The starting design is a 76-residue helical minibinder, and its target is a DUF1499 domain-containing protein from Aquisalinus.

Target: MIDFLTFTRPSRPNNYLACTEEHCPKAGCDLPAPVFDVPLAQLVEAWEALIAEQPRLEETARSSDGWQREYVQRTRFLHLPDTITVRFVAGEEGGLPATRVLLHSQARYGYYDFGVNKQRVLGWLADLERRLPLK

Starting binder: VSEEKETLSDLKREGFQEIFRLLYELGKPDKEFRDFLPAVPSAKNEEEFEAAFDRYARRLARELFEARRREERRRQ

Every structure and outcome here comes from computation, not measurement.

The binder's first and third helices surround target Phe77 and Leu78. Along the first, Glu18 hydrogen-bonds to that loop's backbone, while Arg21 and Glu25 form salt bridges with target Asp82 and Arg12, respectively. Each round mutates the best binder so far, called the reference.

## Round 1

Problem: In the binder's third helix, Phe53 rests against target Phe77 and Leu78, while Ala61 makes no lasting contact. What does F53I/A61Q do to predicted affinity?

Solution: It raises it, and both mutations are kept. Ile53 touches target Phe77, and Gln61 hydrogen-bonds to the target's Leu78 backbone, possibly outweighing the reduced packing.

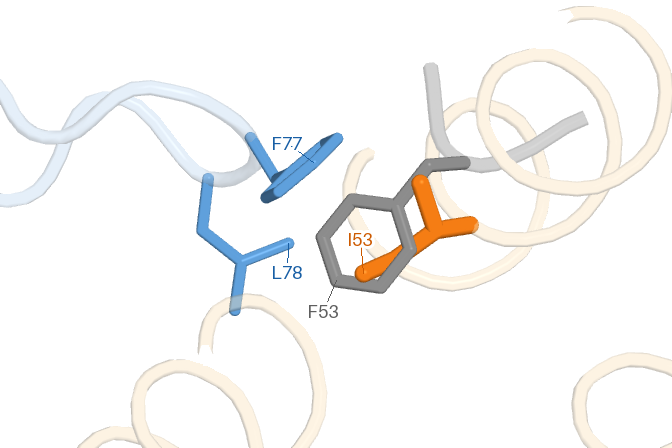
F53I beside target Phe77 and Leu78, with the old side chain gray, the new one orange and target residues blue. These views use one predicted model apiece and draw its polar contacts as dashes; the text goes by what most predictions agree on, which may be fewer bonds.

## Round 2

Problem: Binder Phe20 touches target Phe114, Ala57 touches target Leu78, and Leu64 and Arg68 meet target Tyr109. Would F20E/A57H/L64M/R68D be an upgrade for binding?

Solution: Yes, a predicted upgrade, and the new reference. Each position keeps its partner, Met64 adds a backbone hydrogen bond, and binder Glu71 pairs with target Arg108. Removing positive charge near that arginine may help, though no mutation is isolated.

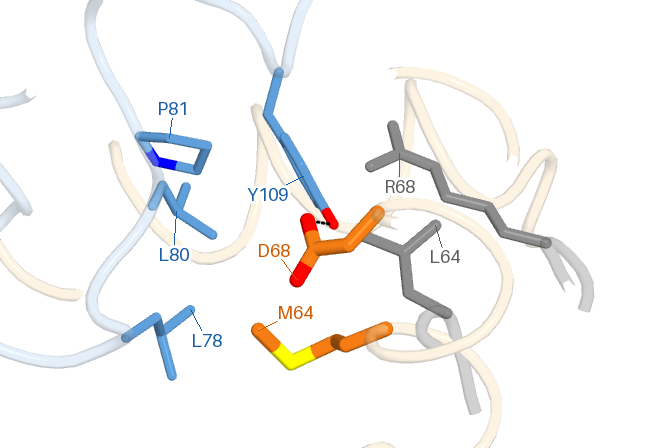
R68D/L64M near target Leu78, Leu80, Pro81 and Tyr109, with the old binder overlaid on the new pose.

## Round 3

Problem: In the binder's first helix, Leu11 leans on target Phe77 and Gly15 grazes it. Does the L11D/G15A variant bind more tightly than the reference?

Solution: No, less tightly, as modelled. Both touch that ring, and Asp11 pairs with target Arg76 while binder Glu6 lets go. A carboxylate may suit the aromatic surface poorly.

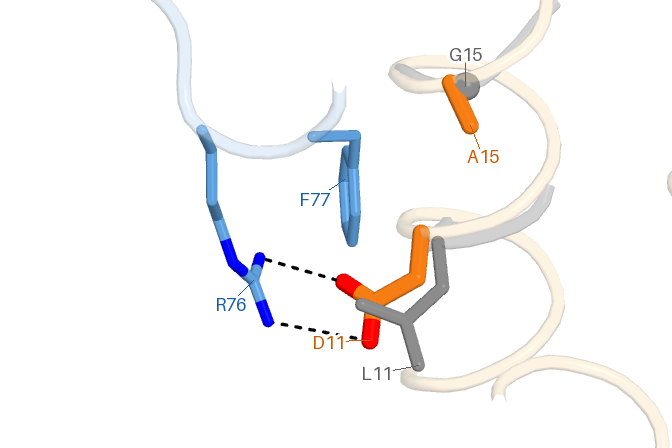
L11D/G15A beside target Arg76 and Phe77.

## Round 4

Problem: Binder Leu11 touches target Phe77, while Glu18 hydrogen-bonds to target Thr75 and the backbone from Arg76 to Leu78. How does L11F/E18D affect affinity?

Solution: Predicted affinity falls. Phe11 contacts target Arg76 and Phe77, but Asp18 misses the backbone bond to Arg76. Aspartate is probably too short to span the loop.

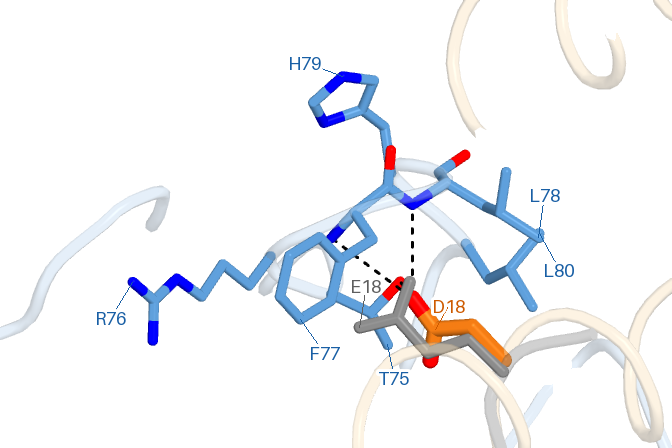
E18D against the target stretch from Thr75 to Leu80.

## Round 5

Problem: Binder Leu11 and Ile19 touch target Phe77 and Leu78, respectively; Tyr24 covers target Gly110 and Tyr111; Glu50 brushes target Arg76 and Phe77. Would L11M/I19L/Y24G/E50R be an upgrade?

Solution: No, a computed downgrade. Met11 and Leu19 keep their partners, but Gly24 loses contact and Arg50 sits near the positive target Arg76. Either could explain the drop.

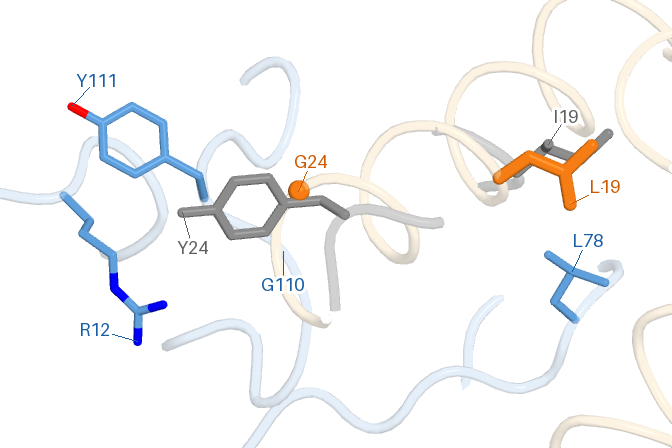
Y24G/I19L with target Arg12, Leu78, Gly110 and Tyr111.

## Round 6

Problem: Binder Leu11, Gln17, Tyr24 and His57 contact target Phe77, Phe114, Tyr111 and Leu78, respectively. Does L11G/Q17T/Y24G/H57S tighten binding?

Solution: No, predicted binding is far weaker, and the binder cannot be placed reliably. Smaller side chains probably remove packing, while the glycines may loosen the first helix.

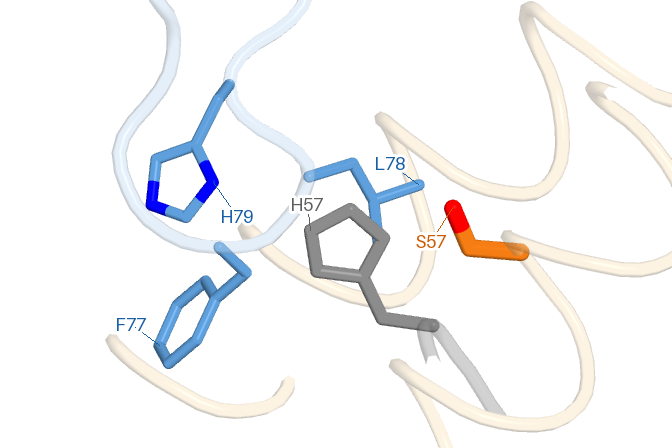
H57S near target Phe77, Leu78 and His79.

## Round 7

Problem: Binder Arg21 pairs with target Asp82 and bonds to the target's Tyr109 backbone; Tyr24 lies against target Gly110 and Tyr111. What does R21E/Y24N do to affinity?

Solution: It sharply lowers predicted affinity, leaving no trustworthy arrangement. Glu21 may repel target Asp82, and Asn24 offers less surface than tyrosine.

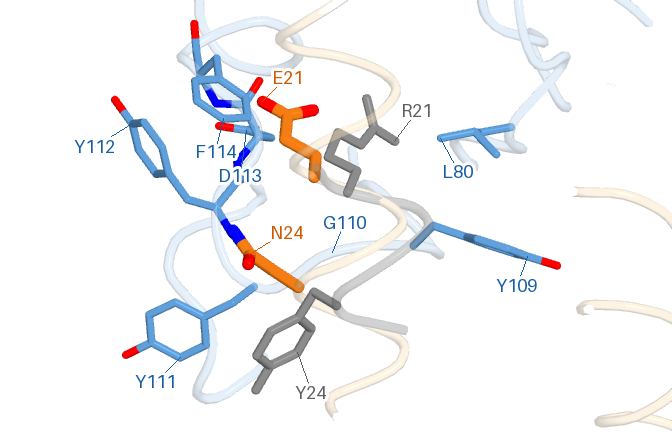
R21E/Y24N overlaid on the earlier pose, near target Leu80 and Tyr109 through Phe114.

## Round 8

Problem: Binder Pro41, in the second helix, has no stable contact, and Ala67, in the third, just reaches target Tyr109. Suppose someone swaps in P41R/A67Y: is that an upgrade?

Solution: Yes, a predicted upgrade, and both carry forward. Tyr67 settles against target Tyr109, while Arg41 remains unengaged. Aromatic packing is the likelier cause, though binder Glu71 loses its salt bridge.

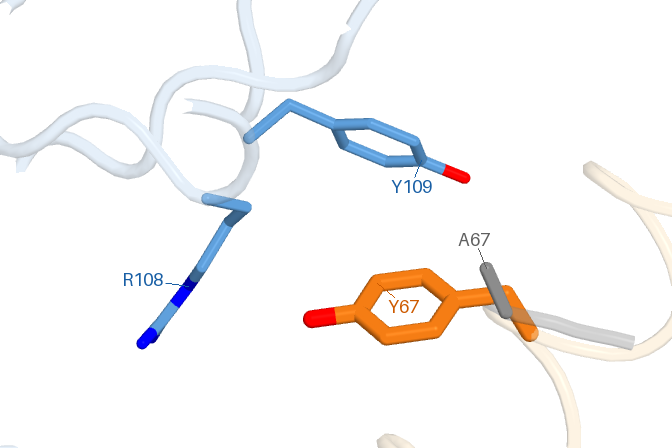
A67Y beside target Arg108 and Tyr109.

## Round 9

Problem: Binder Glu18 holds the backbone around target Phe77, and Leu22 nestles among target Leu78, Leu80 and Tyr109. Does E18Y/L22K bind more tightly than the reference?

Solution: No, far less tightly by prediction, with no dependable complex. Tyrosine probably cannot reproduce the carboxylate's hydrogen bonds, and lysine would bring charge into a greasy patch.

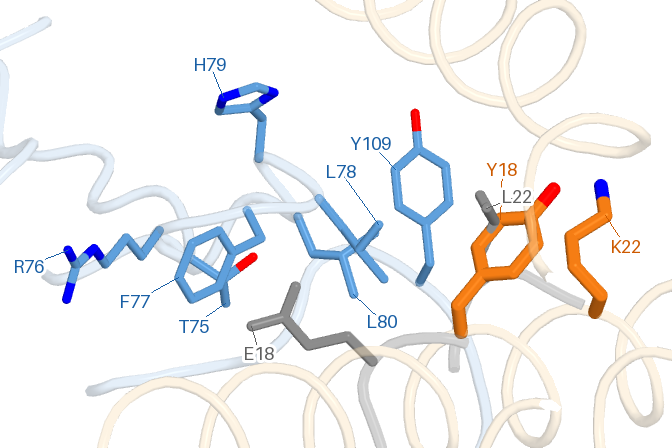
E18Y/L22K with target Thr75 through Leu80 and Tyr109.

## Round 10

Problem: Binder Glu6 pairs with target Arg76, and Phe49 touches target Phe77. What does E6R/F49W do to affinity?

Solution: Nothing meaningful; predicted affinity holds steady and the reference stays. Trp49 keeps the ring contact, while Arg6 sits near target Arg76 despite their like charges, suggesting that salt bridge is dispensable.

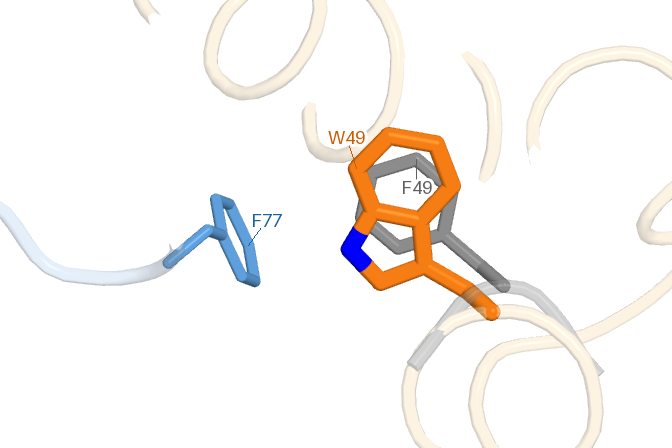
F49W beside target Phe77.

## Round 11

Problem: Binder Gln17 and Glu20 both lie against target Phe114. Would Q17H/E20K be an upgrade?

Solution: No, more of a wash in the prediction, so neither is kept. His17 and Lys20 touch the same ring, which suggests contact matters more than charge here.

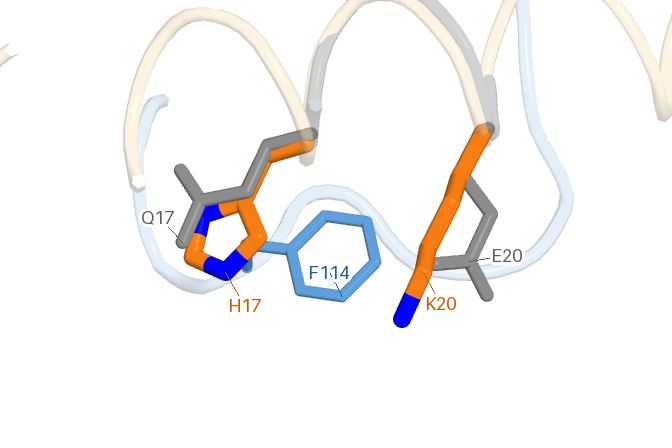
Q17H/E20K beside target Phe114.

## Round 12

Problem: Binder Tyr24 touches target Arg12, Gly110 and Tyr111, and His57 meets target Leu78 and His79. Does Y24M/H57V bind more tightly?

Solution: No, less tightly, as computed. Met24 trades target Arg12 for Tyr112 and Phe114, and Val57 loses target His79. Flat rings may fit these surfaces better.

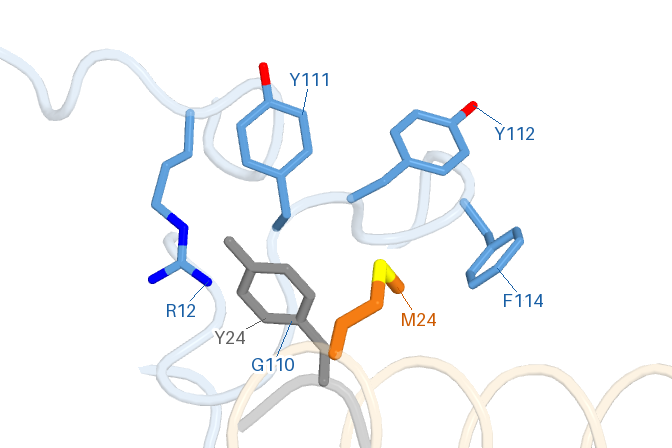
Y24M among target Arg12, Gly110, Tyr111, Tyr112 and Phe114.

## Round 13

Problem: Binder Leu22 contacts target Leu78, Leu80 and Tyr109, and Asp68 hydrogen-bonds to that tyrosine. What does L22Y/D68M do to affinity?

Solution: Predicted affinity falls steeply. Tyr22 loses target Leu78, and Met68 gives up the hydrogen bond, touching target Pro81 instead. Crowding and the missing bond may both contribute.

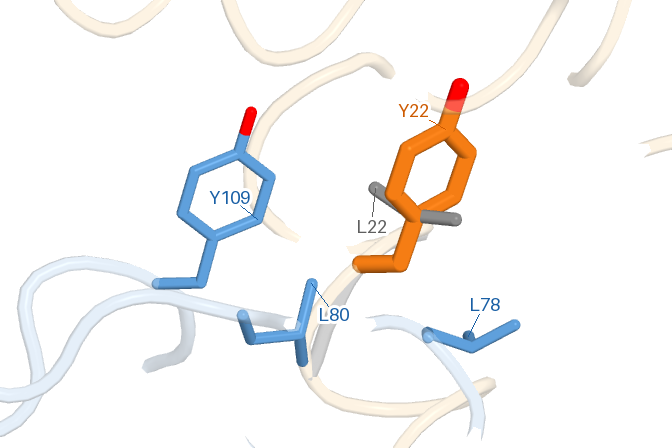
L22Y among target Leu78, Leu80 and Tyr109.

## Round 14

Problem: Binder Gln17 touches target Phe114, Glu25 pairs with target Arg12, Ile53 meets target Phe77 and Leu78, and Asp68 bonds to target Tyr109. Would Q17A/E25N/I53M/D68N improve binding?

Solution: No, it is a predicted downgrade. Met53 keeps its partners, but Ala17 disengages, Asn68 only skims target Arg108, and Asn25 bonds to the target's Tyr111 backbone. Losing both acids' interactions is a plausible cause.

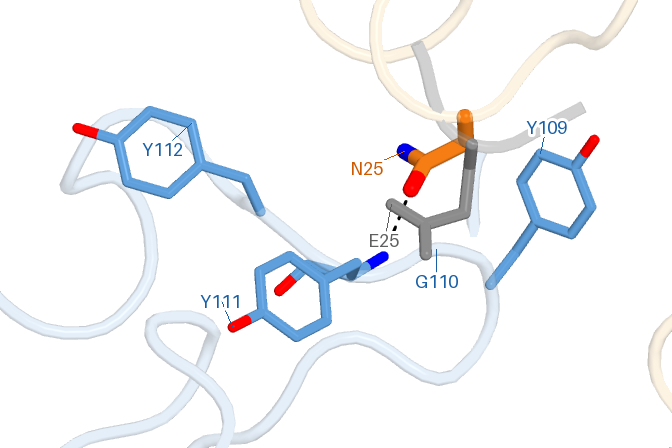
E25N near target Tyr109 through Tyr112, with the old binder overlaid on the new pose.

## Round 15

Problem: Binder Glu6 pairs with target Arg76, while Glu25 holds target Arg12 and the Gly110 backbone. Does E6R/E25G bind more tightly than the reference?

Solution: No, far less tightly, as modelled. Arg6 disengages, Gly25 hardly reaches the target, and binder Arg21 loses its bond to target Tyr109. Since E6R is tolerated in round 10, E25G is the likelier cause.

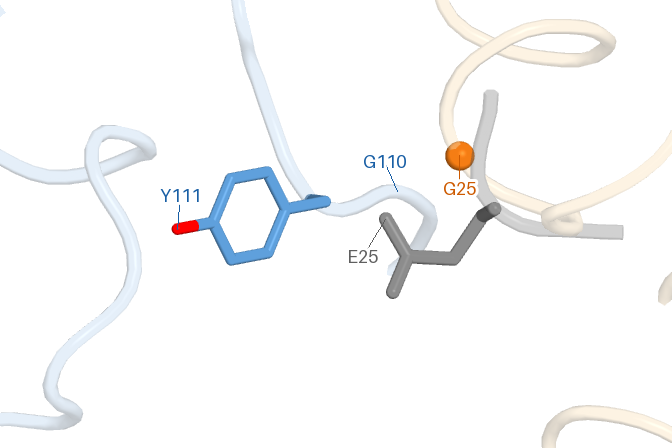
E25G near target Gly110 and Tyr111, with the old binder overlaid on the new pose.

## Round 16

Problem: Binder Arg21 and Glu25 pair with target Asp82 and Arg12, respectively. What does R21L/E25Y do to affinity?

Solution: It greatly lowers predicted affinity, and the binder's placement becomes uncertain. Neither replacement can form a salt bridge, which probably leaves this region poorly anchored.

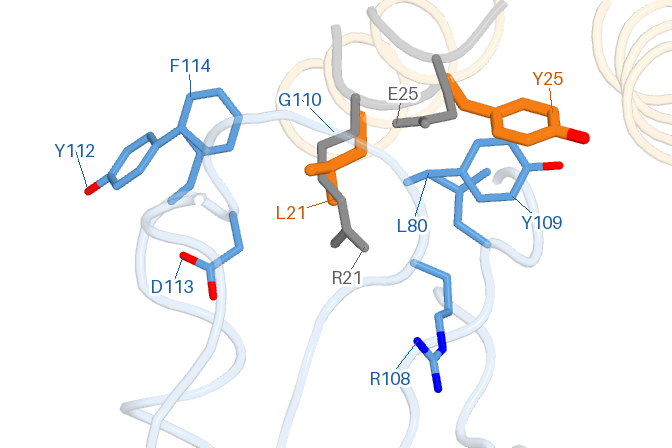
R21L/E25Y overlaid on the earlier pose, near target Leu80, Tyr109, Gly110 and Phe114.

## Round 17

Problem: Besides pairing with target Asp82, binder Arg21 lies along target Leu80, Tyr109, Gly110 and Phe114; binder Tyr56 grazes target Leu78. Would R21W/Y56L be an upgrade?

Solution: No, a predicted wash, and the reference stands. Leu56 makes no lasting contact. Trp21 keeps the packing, adds target Asp113 and Val116, and bonds to the target's Tyr112 backbone, perhaps offsetting the lost salt bridge.

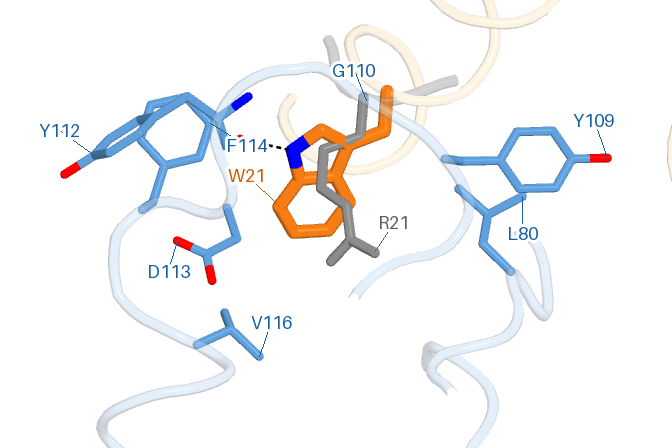
R21W among target Leu80, Tyr109, Tyr112, Asp113, Phe114 and Val116.

## Round 18

Problem: Binder Glu18 grips the loop around target Phe77, and binder Arg75 pairs with target Glu70 near target Arg108. Does E18V/R75Y tighten binding?

Solution: No, computed binding is far weaker, with no credible docking. Valine's side chain cannot hydrogen-bond, a likely cause given the other losses involving binder Glu18, though R75Y may contribute.

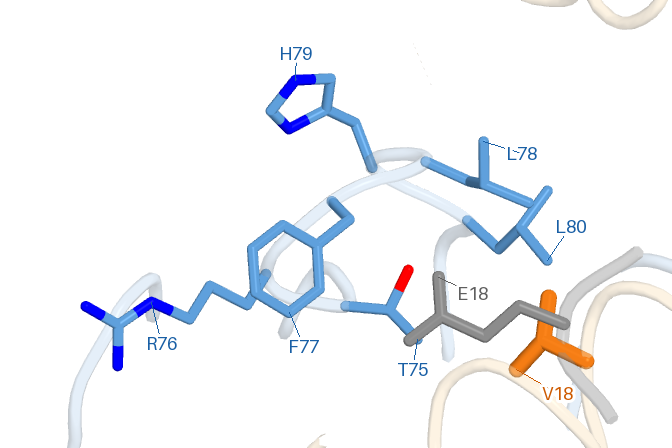
E18V against target Thr75 through Leu80.

## Round 19

Problem: Neither Val1, at the binder's tip, nor Asp10, in its first helix, keeps contact with the target. What does V1M/D10A do to affinity?

Solution: It raises predicted affinity, and both are kept. Neither new residue engages the target. Elsewhere, binder Leu26 reaches target Tyr109, and binder Glu50 replaces Glu6 and Glu14 in pairing with target Arg76. These contacts do not clearly explain the gain.

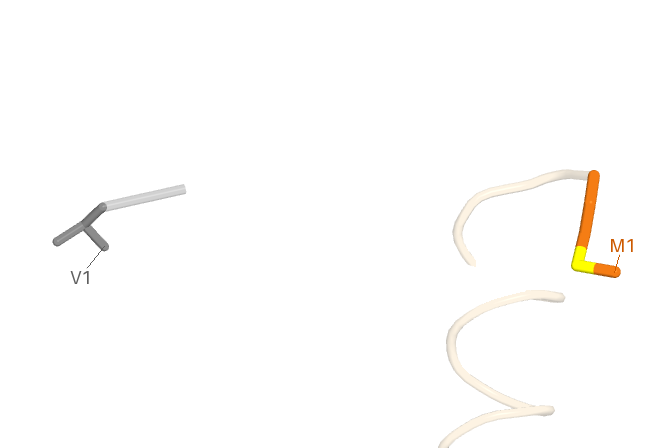
V1M, with the old binder overlaid on the new pose and no target residue close enough to draw.

## What the target wants

The best design comes from round 19 and carries V1M/D10A/F20E/P41R/F53I/A57H/A61Q/L64M/A67Y/R68D. It is predicted to bind far better than the start, with a confidently modelled interface.

Final binder: MSEEKETLSALKREGFQEIERLLYELGKPDKEFRDFLPAVRSAKNEEEFEAAIDRYHRRLQREMFEYDRREERRRQ

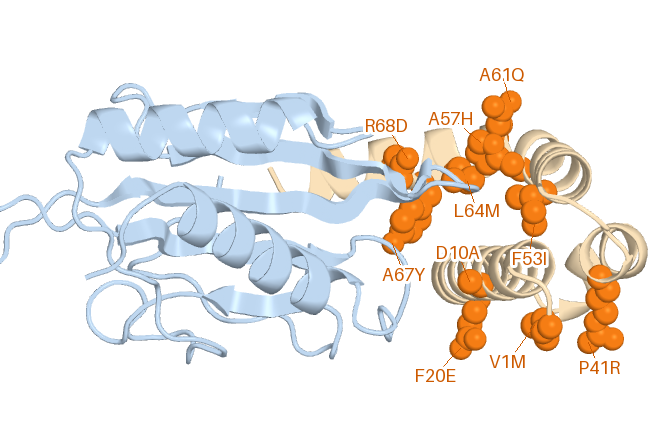
The whole final complex, with the target pale blue, the binder pale orange and mutated side chains as orange spheres.

The predictions favor polar anchors on the binder's first helix: Glu18 for the backbone around target Phe77, and Glu25 for target Arg12 and Gly110. Binder position 21 seems to need a large side chain that both packs and donates a hydrogen bond, as arginine and tryptophan do.

Around these anchors, they favor hydrophobic binder residues at 11, 19, 22, 49 and 53 against target Phe77 and Leu78, rings at binder positions 24 and 57, and binder Tyr67 and Asp68 beside target Tyr109. Binder positions 6, 17 and 20 appear more tolerant.

Since mutations come in groups, individual roles remain inferences. Still, the predictions argue against shortening or replacing the anchoring glutamates, putting an acid at binder position 21, adding charge or bulk at 22, and trading the first helix's contact residues for glycine.